How do you hold a surface that offers a bit of everything and not much of any one thing? This site has positive charge from arginine and lysines, an exposed phenylalanine, a few acids, and loops rich in proline and glycine, which give a binder little side chain to grip. A partner has to answer charge with charge, grease with grease, and reach backbone where side chains run out.

The target is an integrase DNA-binding domain-containing protein from Enterobacterales. The binder is an antibody Fv, with heavy chain HC and light chain LC, numbered sequentially along each chain as shown. Nothing here is measured: the structures are predicted, and each effect I report rests on how a structure prediction model scores the interface.

Target: MLLNDFKIRSAKPTDKAYTLNDGKGLSLIISPNGVKGWRFRYQFGGKAHMISFGVYGPVSLADARRQREEAKSALANGTNPSDARKAEKIALKYPAKKYL
Starting binder: VH: QVQLKQSGAELMKPGASVKISCKATGYTFTHYEIEWVKQRPGHGLEWIGEIYPSTGYTNYNEKFKGKATLTADTSSNTAYMQLSSLTSEDSAVYYCARLVLIIFEKPGKTDGPFWGQGTSVTVSS VL: DIQLTQSPASLSASVGETVTITCRASGNLDNAVAWYQQKQGKSPQLLVYNADNLADGVPSRFSGSGSGTQYSLKINSLQPEDFGNYYCQHAGGKSITFGGGTKLELK

The two are predicted to dock like this:
């Protein structure tokens, strides 16, 4: 069952966290505090893994889907998406000098 | 019962700034974004931007970047919009709104949307 | 950014007629569309959400339809209270967009 931004924006928080699925391992967790977090679940080396793509707002549905496709490409190349994501975070820790 | 109560009408001079408040009651303020909408006479609805009160994150319509600044105070359950460098083009009714929610357990049932009563801003020539 | 073109900009009709208002987008909206009615001096009221779901308390003579880049609001058997302004609205990931509006007037 595919998501759209209307469904995501309309999702009502409850007293327990729950999940909306976009398929192909991508899901959105609706927390009781109103934060909506992107999750990607996959298999690697015979084990189940889960990584976060951030929160809805800063990370749109389109952004999360793009990250899913990047992770699926990493899997197809034999790379654990968690390792690729860790390398990306290290690179962001030392960004070009900026500004505001 | 959900309510968004906006501050009263404003008569402003060109070049000034104004801050409009939107106090939310009847629901958990941090659970839902607050949208801001402009409506001039003879013009349609224009989305200004939104704020996620839980994080303070904002998205703006590009047209209103530099014009509008959205903030939220979770201790008072109040969202704010500041308009800067006012011109006659800023004369309008401004709404805050919380969009419709889909009630999970009752397909086809909704909660909201909820709109504030509107705040008229008039910028004198 | 998604652009919405709403047509017609104005429409004259008689009580009892059936009218259709169209919202066309510059890109796929994926059914993330709502329709609003606005009476003079009032805030907008929801009619249809997620393209084709009727909001609570809205008469069944209203219906929404469409997919992809084209969506419509249909009003069967117009009533006197149906005259006013109508807007489509797209809910994007980082933006919300309104159509230009349709003024529905008594002929």
């Amino acid at each position: 069952m595919l998501l759209n931004d209307f469904k995501i924006r309309s999702a009502k928080p409850t007293d327990k966290a729950y999940t909306l699925n976009d398929g192909k391992g991508l899901s959105l967790i609706i927390s009781p505090n109103g934060v909506k977090g992107w999750r990607f679940r996959y298999q690697f080396g015979g084990k189940a893994h889960m990584i976060s793509f951030g929160v809805y707002g800063p990370v749109s549905l389109a952004d999360a889907r793009r990250q899913r496709e990047e992770a699926k490409s990493a899997l197809a190349n034999g790379t654990n998406p968690s390792d690729a994501r860790k390398a990306e975070k290290i690179a962001l820790k030392y960004p070009a000098k900026k500004y505001l | 019962q959900v309510q968004l109560k906006q501050s009263g009408a404003e008569l402003m001079k060109p070049g000034a700034s104004v801050k409009i408040s939107c106090k939310a009651t009847g629901y958990t303020f941090t659970h839902y974004e607050i949208e801001w909408v402009k409506q001039r006479p003879g013009h349609g609805l224009e989305w200004i931007g939104e704020i996620y009160p839980s994080t303070g994150y904002t998205n703006y319509n590009e047209k209103f970047k530099g014009k509008a600044t959205l903030t939220a105070d979770t201790s008072s359950n109040t969202a704010y919009m500041q308009l800067s460098s006012l011109t006659s083009e800023d004369s309008a009714v401004y709404y805050c709104a919380r969009l419709v929610l889909i009630i999970f357990e009752k397909p086809g049932k909704t909660d909201g949307p909820f709109w504030g009563q509107g705040t008229s801003v008039t910028v004198s020539s | 950014d998604i652009q919405l073109t709403q047509s017609p900009a104005s429409l004259s009709a008689s009580v009892g007629e059936t009218v259709t208002i169209t919202c066309r987008a510059s890109g796929n909206l994926d059914n993330a569309v709502a329709w609003y009615q606005q009476k003079q001096g009032k805030s907008p009221q929801l009619l249809v959400y997620n393209a084709d779901n009727l909001a609570d308390g809205v008469p069944s003579r209203f219906s929404g339809s469409g997919s992809g880049t084209q969506y419509s609001l249909k009003i069967n058997s117009l009533q006197p209270e149906d005259f006013g302004n109508y807007y489509c609205q797209h809910a994007g990931g980082k933006s919300i967009t309104f159509g230009g509006g349709t003024k529905l007037e008594l002929k």

In the starting model, HC E33, E35 and E50 all form salt bridges with target R9. LC Y49 and N50 pack on target F6, and LC K94 reaches target D63. Each variant below is compared with the parent, the best design so far.

We begin in CDR-H1 with HC Y32D + E33M. Summary for this pair: a predicted setback. In the parent, Y32 packs on target P13 and E33 pairs with target R9. For the variant, the model settles on no interface we can trust. One plausible reason is that methionine has no charge to offer R9. The parent stays.

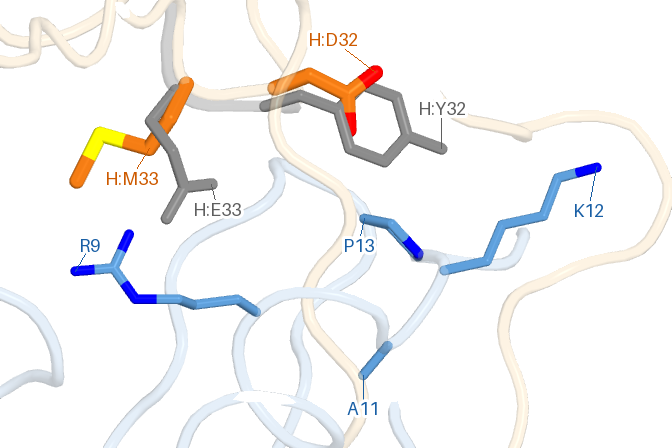
HC Y32D + E33M laid onto the parent's pose, with old side chains gray, new ones orange, and target R9, A11, K12 and P13 blue. These views use one predicted model apiece and draw its polar contacts as dashes; a bond that most other predictions lack is treated as absent in the text.

Next, HC Y52W in CDR-H2 + HC D111N in CDR-H3. With both in place, predicted binding falls. Y52 packs on target G57 in the parent, while D111 has no lasting contact. The variant's own interface is too uncertain to read, so the contacts don't tell us why. The parent stays.

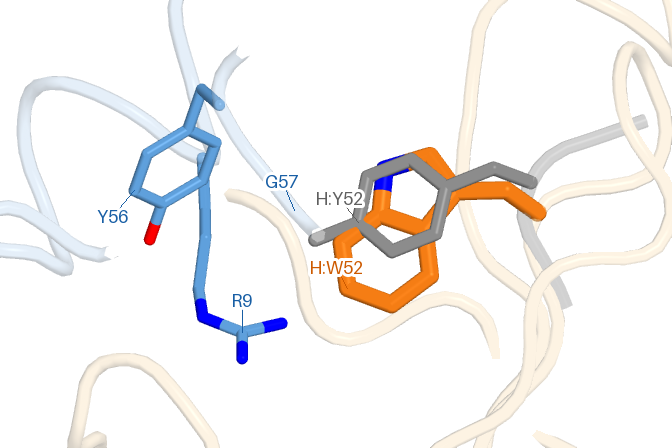
HC Y52W, drawn with target R9, Y56 and G57.

Now HC H31S in CDR-H1 + HC Y57W in CDR-H2. This pair in the binder: likely a poorer binder than the parent. H31 packs on target P13 and its side chain hydrogen-bonds to the backbone of P32; Y57 packs on target G57 and P58. The variant's contacts can't be modelled reliably. Serine is much smaller than histidine, which may cost cover over the prolines. The parent is unchanged.

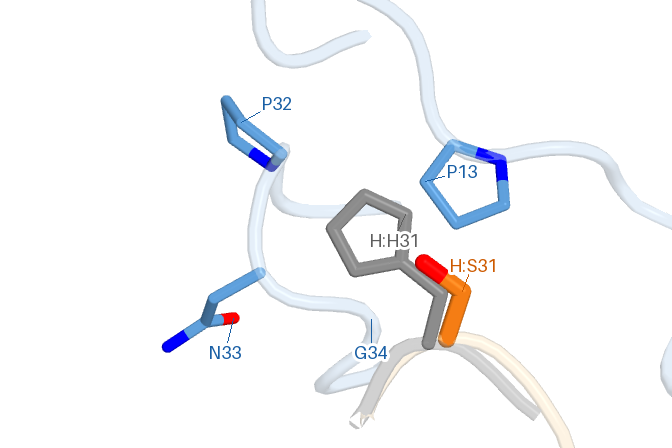
HC H31S, drawn with target P13, P32, N33 and G34.

Two CDR3 loops change in HC L101T + LC K94Y. The short version: likely better binding, and this becomes the parent. L101 only skims target S10; T101 packs against it. K94 hydrogen-bonds to the backbone of target P58, packs on S60 and pairs with D63. Y94 trades that salt bridge for a hydrogen bond to D63, bonds to the backbone of P58 and S60, and packs on all three. Nearby, HC I102 gains target F6 and S10, though HC H31 and Y32 lose contacts at P32 and P13. Tyrosine brings both a ring and a hydroxyl, which may suit this mixed patch, but the two edits share the credit.

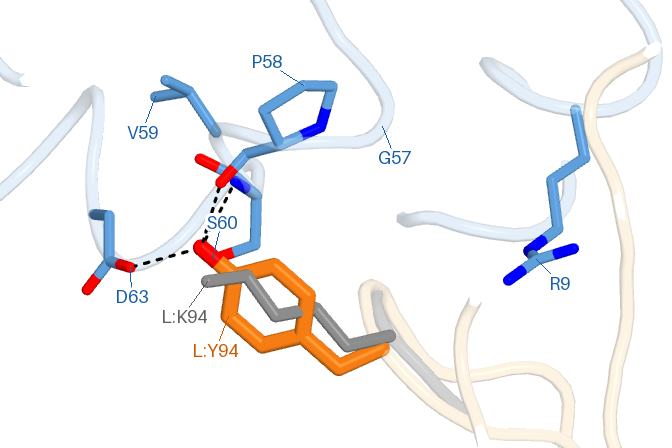
LC K94Y, drawn with target R9, G57, P58, V59, S60 and D63.

Stay at that tyrosine: HC S54A + LC Y94F. For this variant, binding to the target probably deteriorates, and by a lot. S54, in CDR-H2, sits loosely near target N33 and G34, and A54 stays near N33. F94 keeps only its packing on target S60; the hydrogen bonds to P58, S60 and D63 are gone. Phenylalanine has no hydroxyl to make them, which probably hurts. The parent stays.

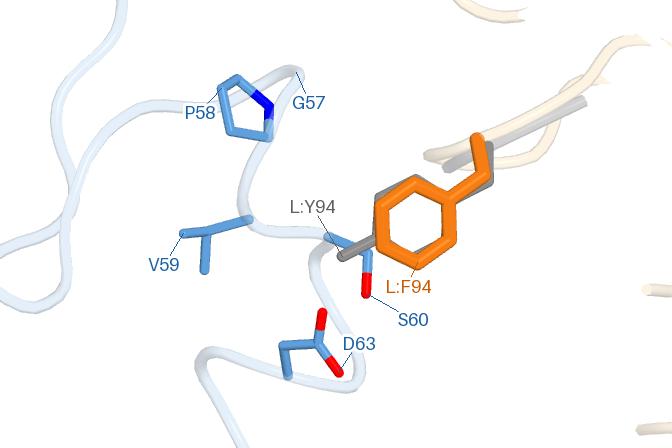
LC Y94F, drawn with target G57, P58, V59, S60 and D63.

HC Y57M + T101L puts leucine back at 101. Summary for the pair: a large predicted setback. In the parent, Y57 packs on target G57 and P58, and T101 on S10. The variant gives no dependable picture of either. Threonine, smaller and polar, may suit S10 better than leucine does, but nothing here separates the two edits. The parent holds.

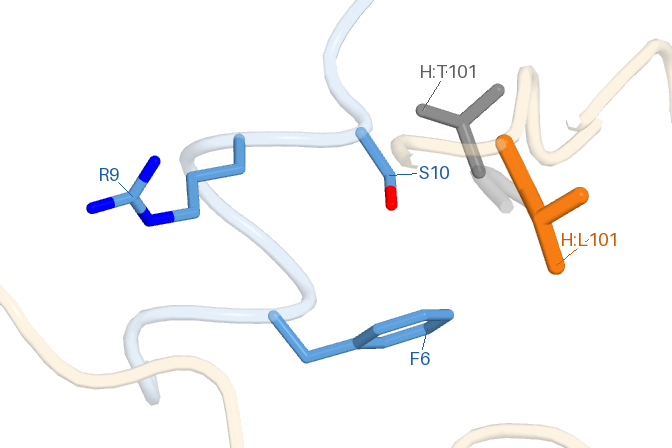
HC T101L, drawn with target F6, R9 and S10.

On the light chain, we have D30P in CDR-L1 + I96Q in CDR-L3. With LC D30P + I96Q in place, predicted binding falls. Locally, little moves: residue 30 still packs on target N4 and bonds to it through its own backbone, and residue 96 stays loosely near R9. HC Y52 even gains a hydrogen bond to R9. But LC Y94 loses both its packing on target P58 and its bond to that residue's backbone, which may be the cost. The parent stays.

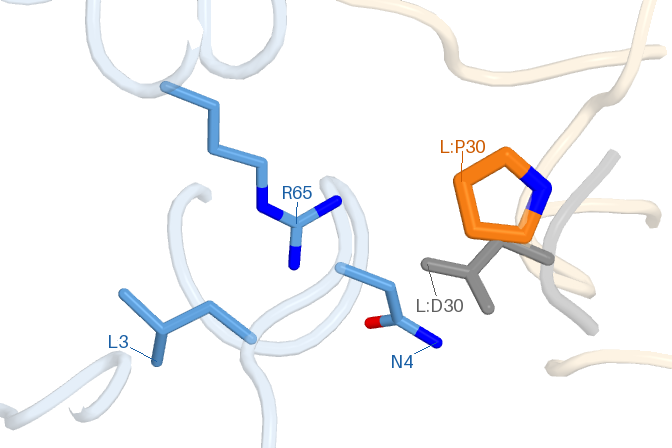
LC D30P, drawn with target L3, N4 and R65.

Then LC Y94N + I96S, both in CDR-L3. This pair in the binder: likely a far poorer binder than the parent. Y94 has its full set of contacts with target P58, S60 and D63, and I96 hovers near R9. The variant leaves us no interface to interpret. Asparagine is polar but has no ring, so it probably can't cover what tyrosine covers. The parent stays.

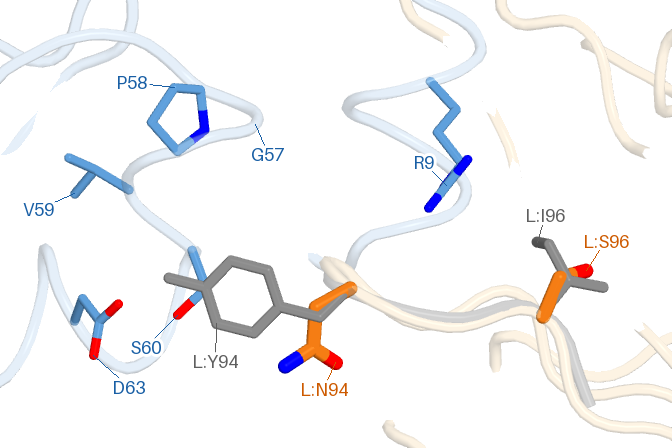
LC Y94N + I96S, drawn with target R9, G57, P58, V59, S60 and D63.

HC Y52F + LC N50Y pairs the two CDR2 loops. The short version: likely much worse binding. F52 packs on target Y56 and G57 just as Y52 does. At LC 50, asparagine's hydrogen bond to target N4 and its packing on F6 both vanish, leaving Y50 loosely near N4. HC T101 and F104 also come off target S10. Tyrosine may simply be too big for asparagine's spot. No change of parent.

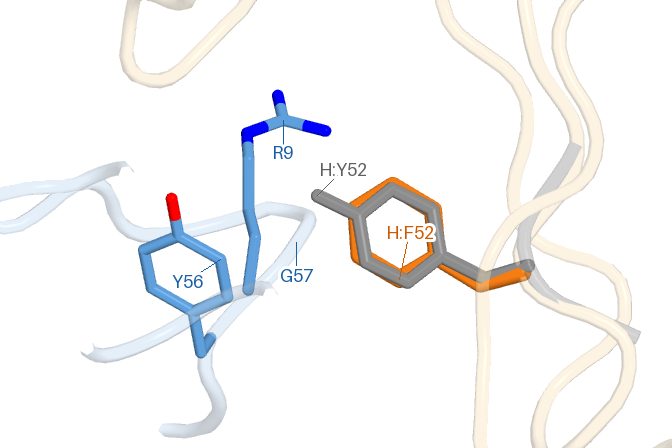
HC Y52F, drawn with target R9, Y56 and G57.

HC Y32L + Y57L swaps two tyrosines for leucines. For this variant, binding to the target probably deteriorates sharply. Y32 is only loosely near target K12, and L32 is equally loose near R9, A11 and P13. Y57 packs on target G57 and P58; L57 keeps P58 alone. HC D111 gains a salt bridge with target K12, yet the prediction still drops. Leucine lacks the aromatic ring, which may matter over glycine. The parent stays.

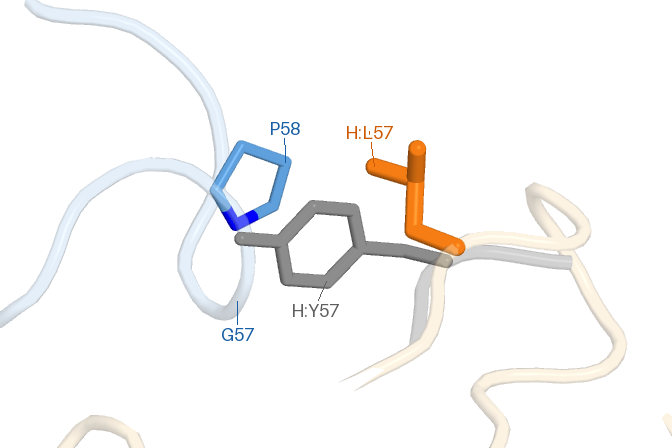
HC Y57L, drawn with target G57 and P58.

HC I102Y in CDR-H3 + LC Y49L in the framework comes next. Summary: a large predicted setback. In the parent, I102 packs on target F6 and S10 and bonds to S10 through its backbone, and Y49 packs on F6. In the variant, the binder docks differently: Y102 hovers near target Y99, and L49 packs on it. Tyrosine's extra bulk at 102 may not fit the old arrangement. The parent stays.

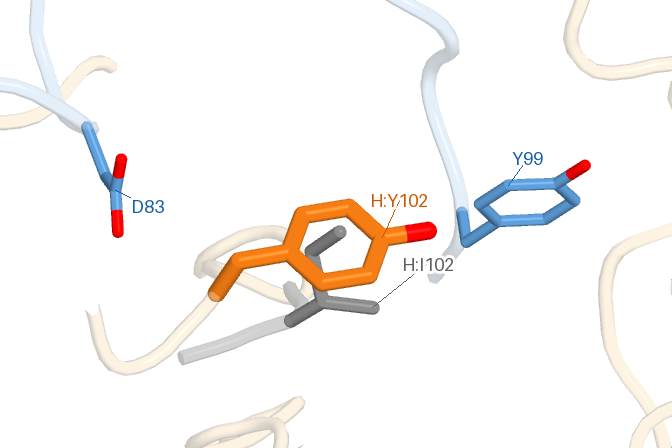
HC I102Y, with the old binder laid onto the new pose and target D83 and Y99 drawn.

Back to the light chain for D30S + A91P. With LC D30S + A91P in place, predicted binding falls a long way. S30 keeps the backbone hydrogen bond to target N4 but loses the packing. A91 only grazes target D5, F6 and R9, whereas P91 packs on F6 and bonds to R9 through its backbone. That looks like a fair exchange, so the contacts don't explain the drop. The parent stays.

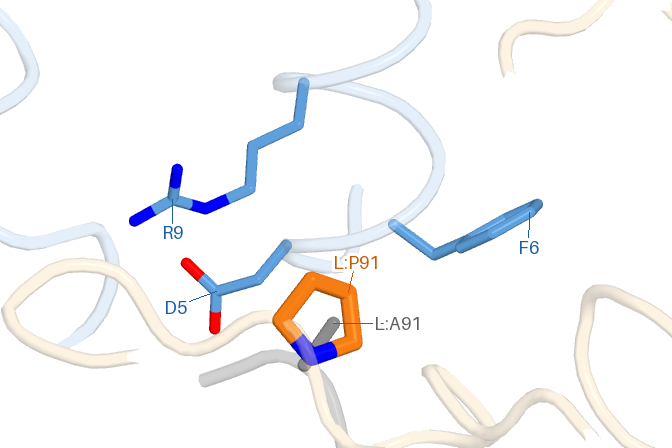
LC A91P, drawn with target D5, F6 and R9.

Two CDR3 edits again: HC V100I + LC G93D. This pair in the binder: likely a far poorer binder than the parent. V100 packs on target F6, and G93 bonds to D5 through its backbone. The variant has no interface worth reading. Placing an aspartate beside target D5 sets two negative charges together, a likely source of trouble. The parent stays.

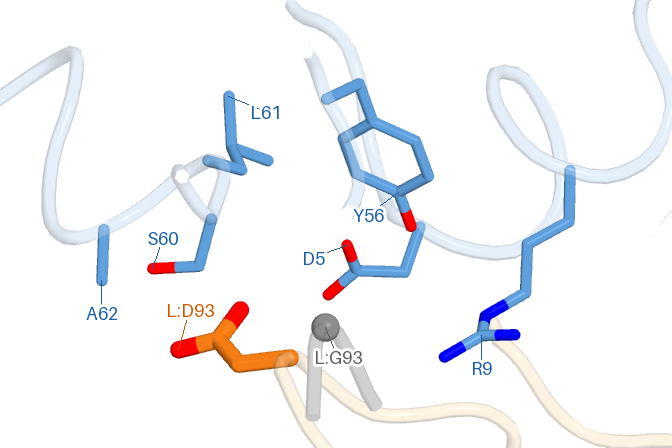
LC G93D, drawn with target D5, R9, Y56, S60, L61 and A62.

The same glycine changes in HC Y52L + LC G93W. The short version: likely much worse binding. Y52 packs on target Y56 and G57, and G93 has its backbone bond to D5. Again, the model can't place the variant with any assurance. Tryptophan is the largest side chain there is, and glycine's place may not have room for it. The parent stays.

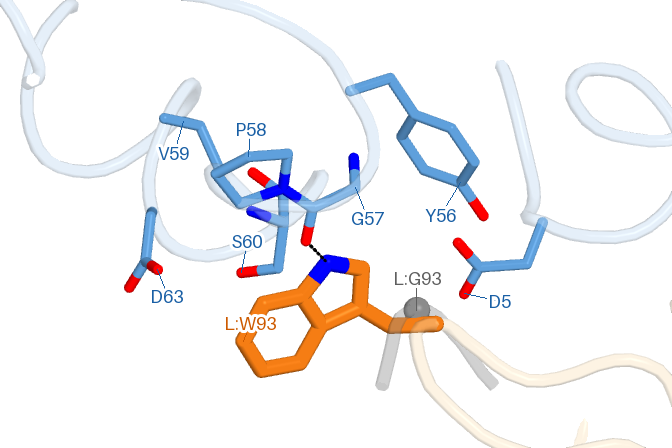
LC G93W, drawn with target D5, Y56, G57, P58, V59, S60 and D63.

And once more, now with its neighbor: LC A91L + G93P. For this variant, binding to the target probably improves, and it becomes the parent. L91 packs on target F6 and R9, where alanine only grazed them. P93 packs on D5 in place of glycine's backbone bond. HC E33 gains a salt bridge with target K12, while HC Y57 moves from G57 and P58 to Y99. Leucine's larger greasy surface may suit F6, but the edits came together.

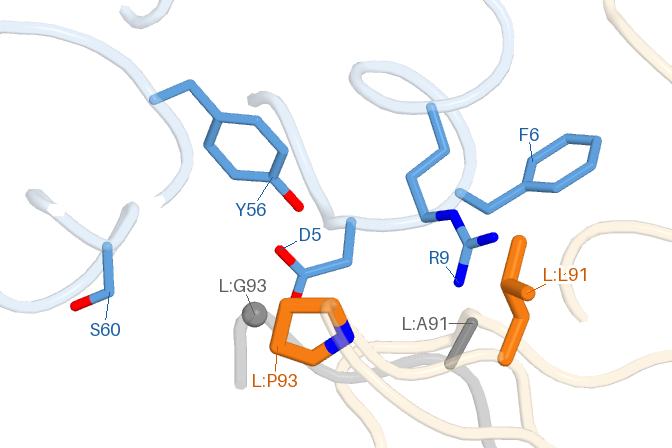
LC A91L + G93P, drawn with target D5, F6, R9, Y56 and S60.

Two CDR1 loops change in HC H31K + LC N31G. Summary: a predicted setback. K31 still packs on target P13, as H31 does, and G31 stays loosely near N4, as N31 does. These contacts give no reason for the loss. The parent stays.

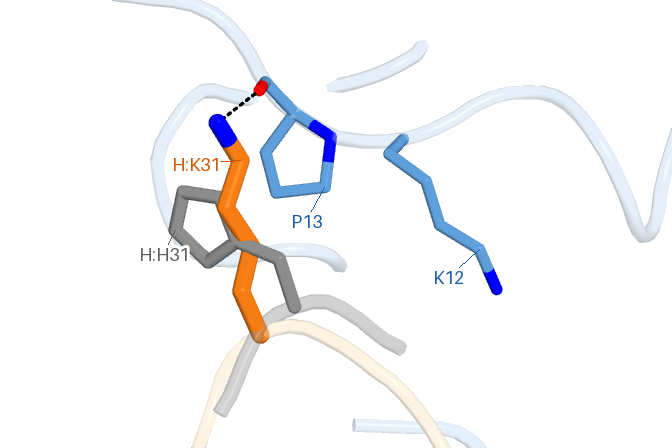
HC H31K, drawn with target K12 and P13.

HC E35W + Y57M removes an acid and a ring. With both in place, predicted binding stays about level. W35 loses the salt bridge with target R9, and M57 loses Y99. In return, HC H31 bonds to the backbone of target P32 and packs on N33, and Y32 packs on P13. Those gains may offset the losses. The parent is kept.

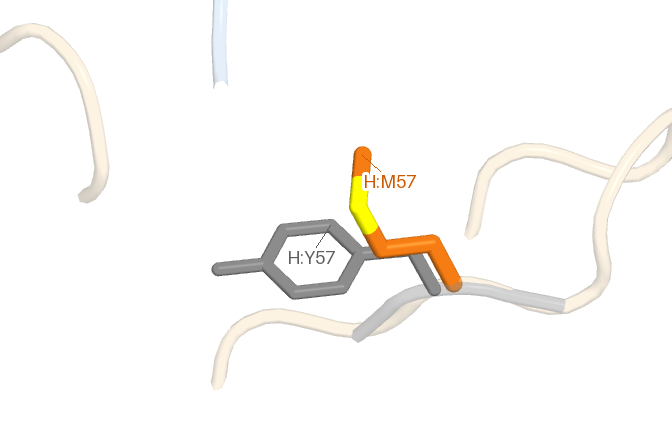
HC Y57M, with the old binder laid onto the new pose and no target residue close enough to be drawn.

Then HC F104Y + LC P93S, both in CDR3 loops. This pair in the binder: likely a better binder than the parent, and it takes over that role. F104 packs on target K7, S10, A11 and L20; Y104 keeps K7 and A11 and hydrogen-bonds to S10. P93 packs on D5, while S93 hydrogen-bonds to D5 and to the backbone of L61, adds backbone bonds to D5 and R9, and packs on Y56 and S60. HC E33 gives up K12. Both new side chains carry a hydroxyl, which may suit these polar neighbors; the credit is shared.

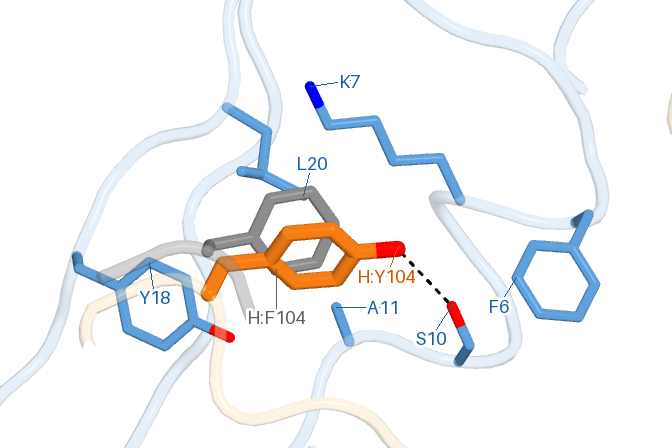
HC F104Y, drawn with target F6, K7, S10, A11, Y18 and L20.

That variant is the overall best, predicted to be far better than the start. It carries HC L101T + F104Y and LC A91L + G93S + K94Y.

Best design: VH: QVQLKQSGAELMKPGASVKISCKATGYTFTHYEIEWVKQRPGHGLEWIGEIYPSTGYTNYNEKFKGKATLTADTSSNTAYMQLSSLTSEDSAVYYCARLVTIIYEKPGKTDGPFWGQGTSVTVSS VL: DIQLTQSPASLSASVGETVTITCRASGNLDNAVAWYQQKQGKSPQLLVYNADNLADGVPSRFSGSGSGTQYSLKINSLQPEDFGNYYCQHLGSYSITFGGGTKLELK

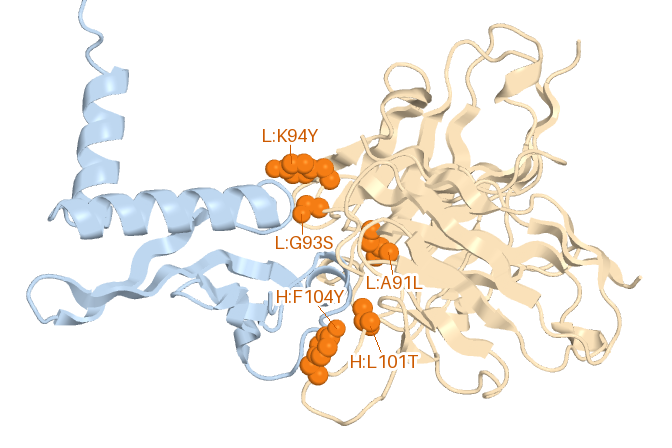
The whole complex, target pale blue and binder pale orange, with side chains that differ from the start as orange spheres.

So what does this target want? The predictions favor a tyrosine at LC 94, with ring and hydroxyl together over target P58, S60 and D63; phenylalanine and asparagine there both came with large drops. At LC 93 they favor something small that can hydrogen-bond near D5, like serine, and disfavor an acid or a tryptophan. Around target F6 they favor greasy cover from LC L91, LC Y49, HC V100 and HC I102, with LC N50 also holding N4. At target S10 they favor modest polar groups, HC T101 and Y104. For R9, acids at HC 35 and 50 make sense, though losing E35 alongside another edit cost nothing clear. Keep HC Y52 and Y57 over the G57 loop, and HC H31 by the prolines, with some doubt: most swaps there went badly, but always in company, and Y57M once came out level. Nearly every lesson here comes from paired edits, so test them singly before leaning on them.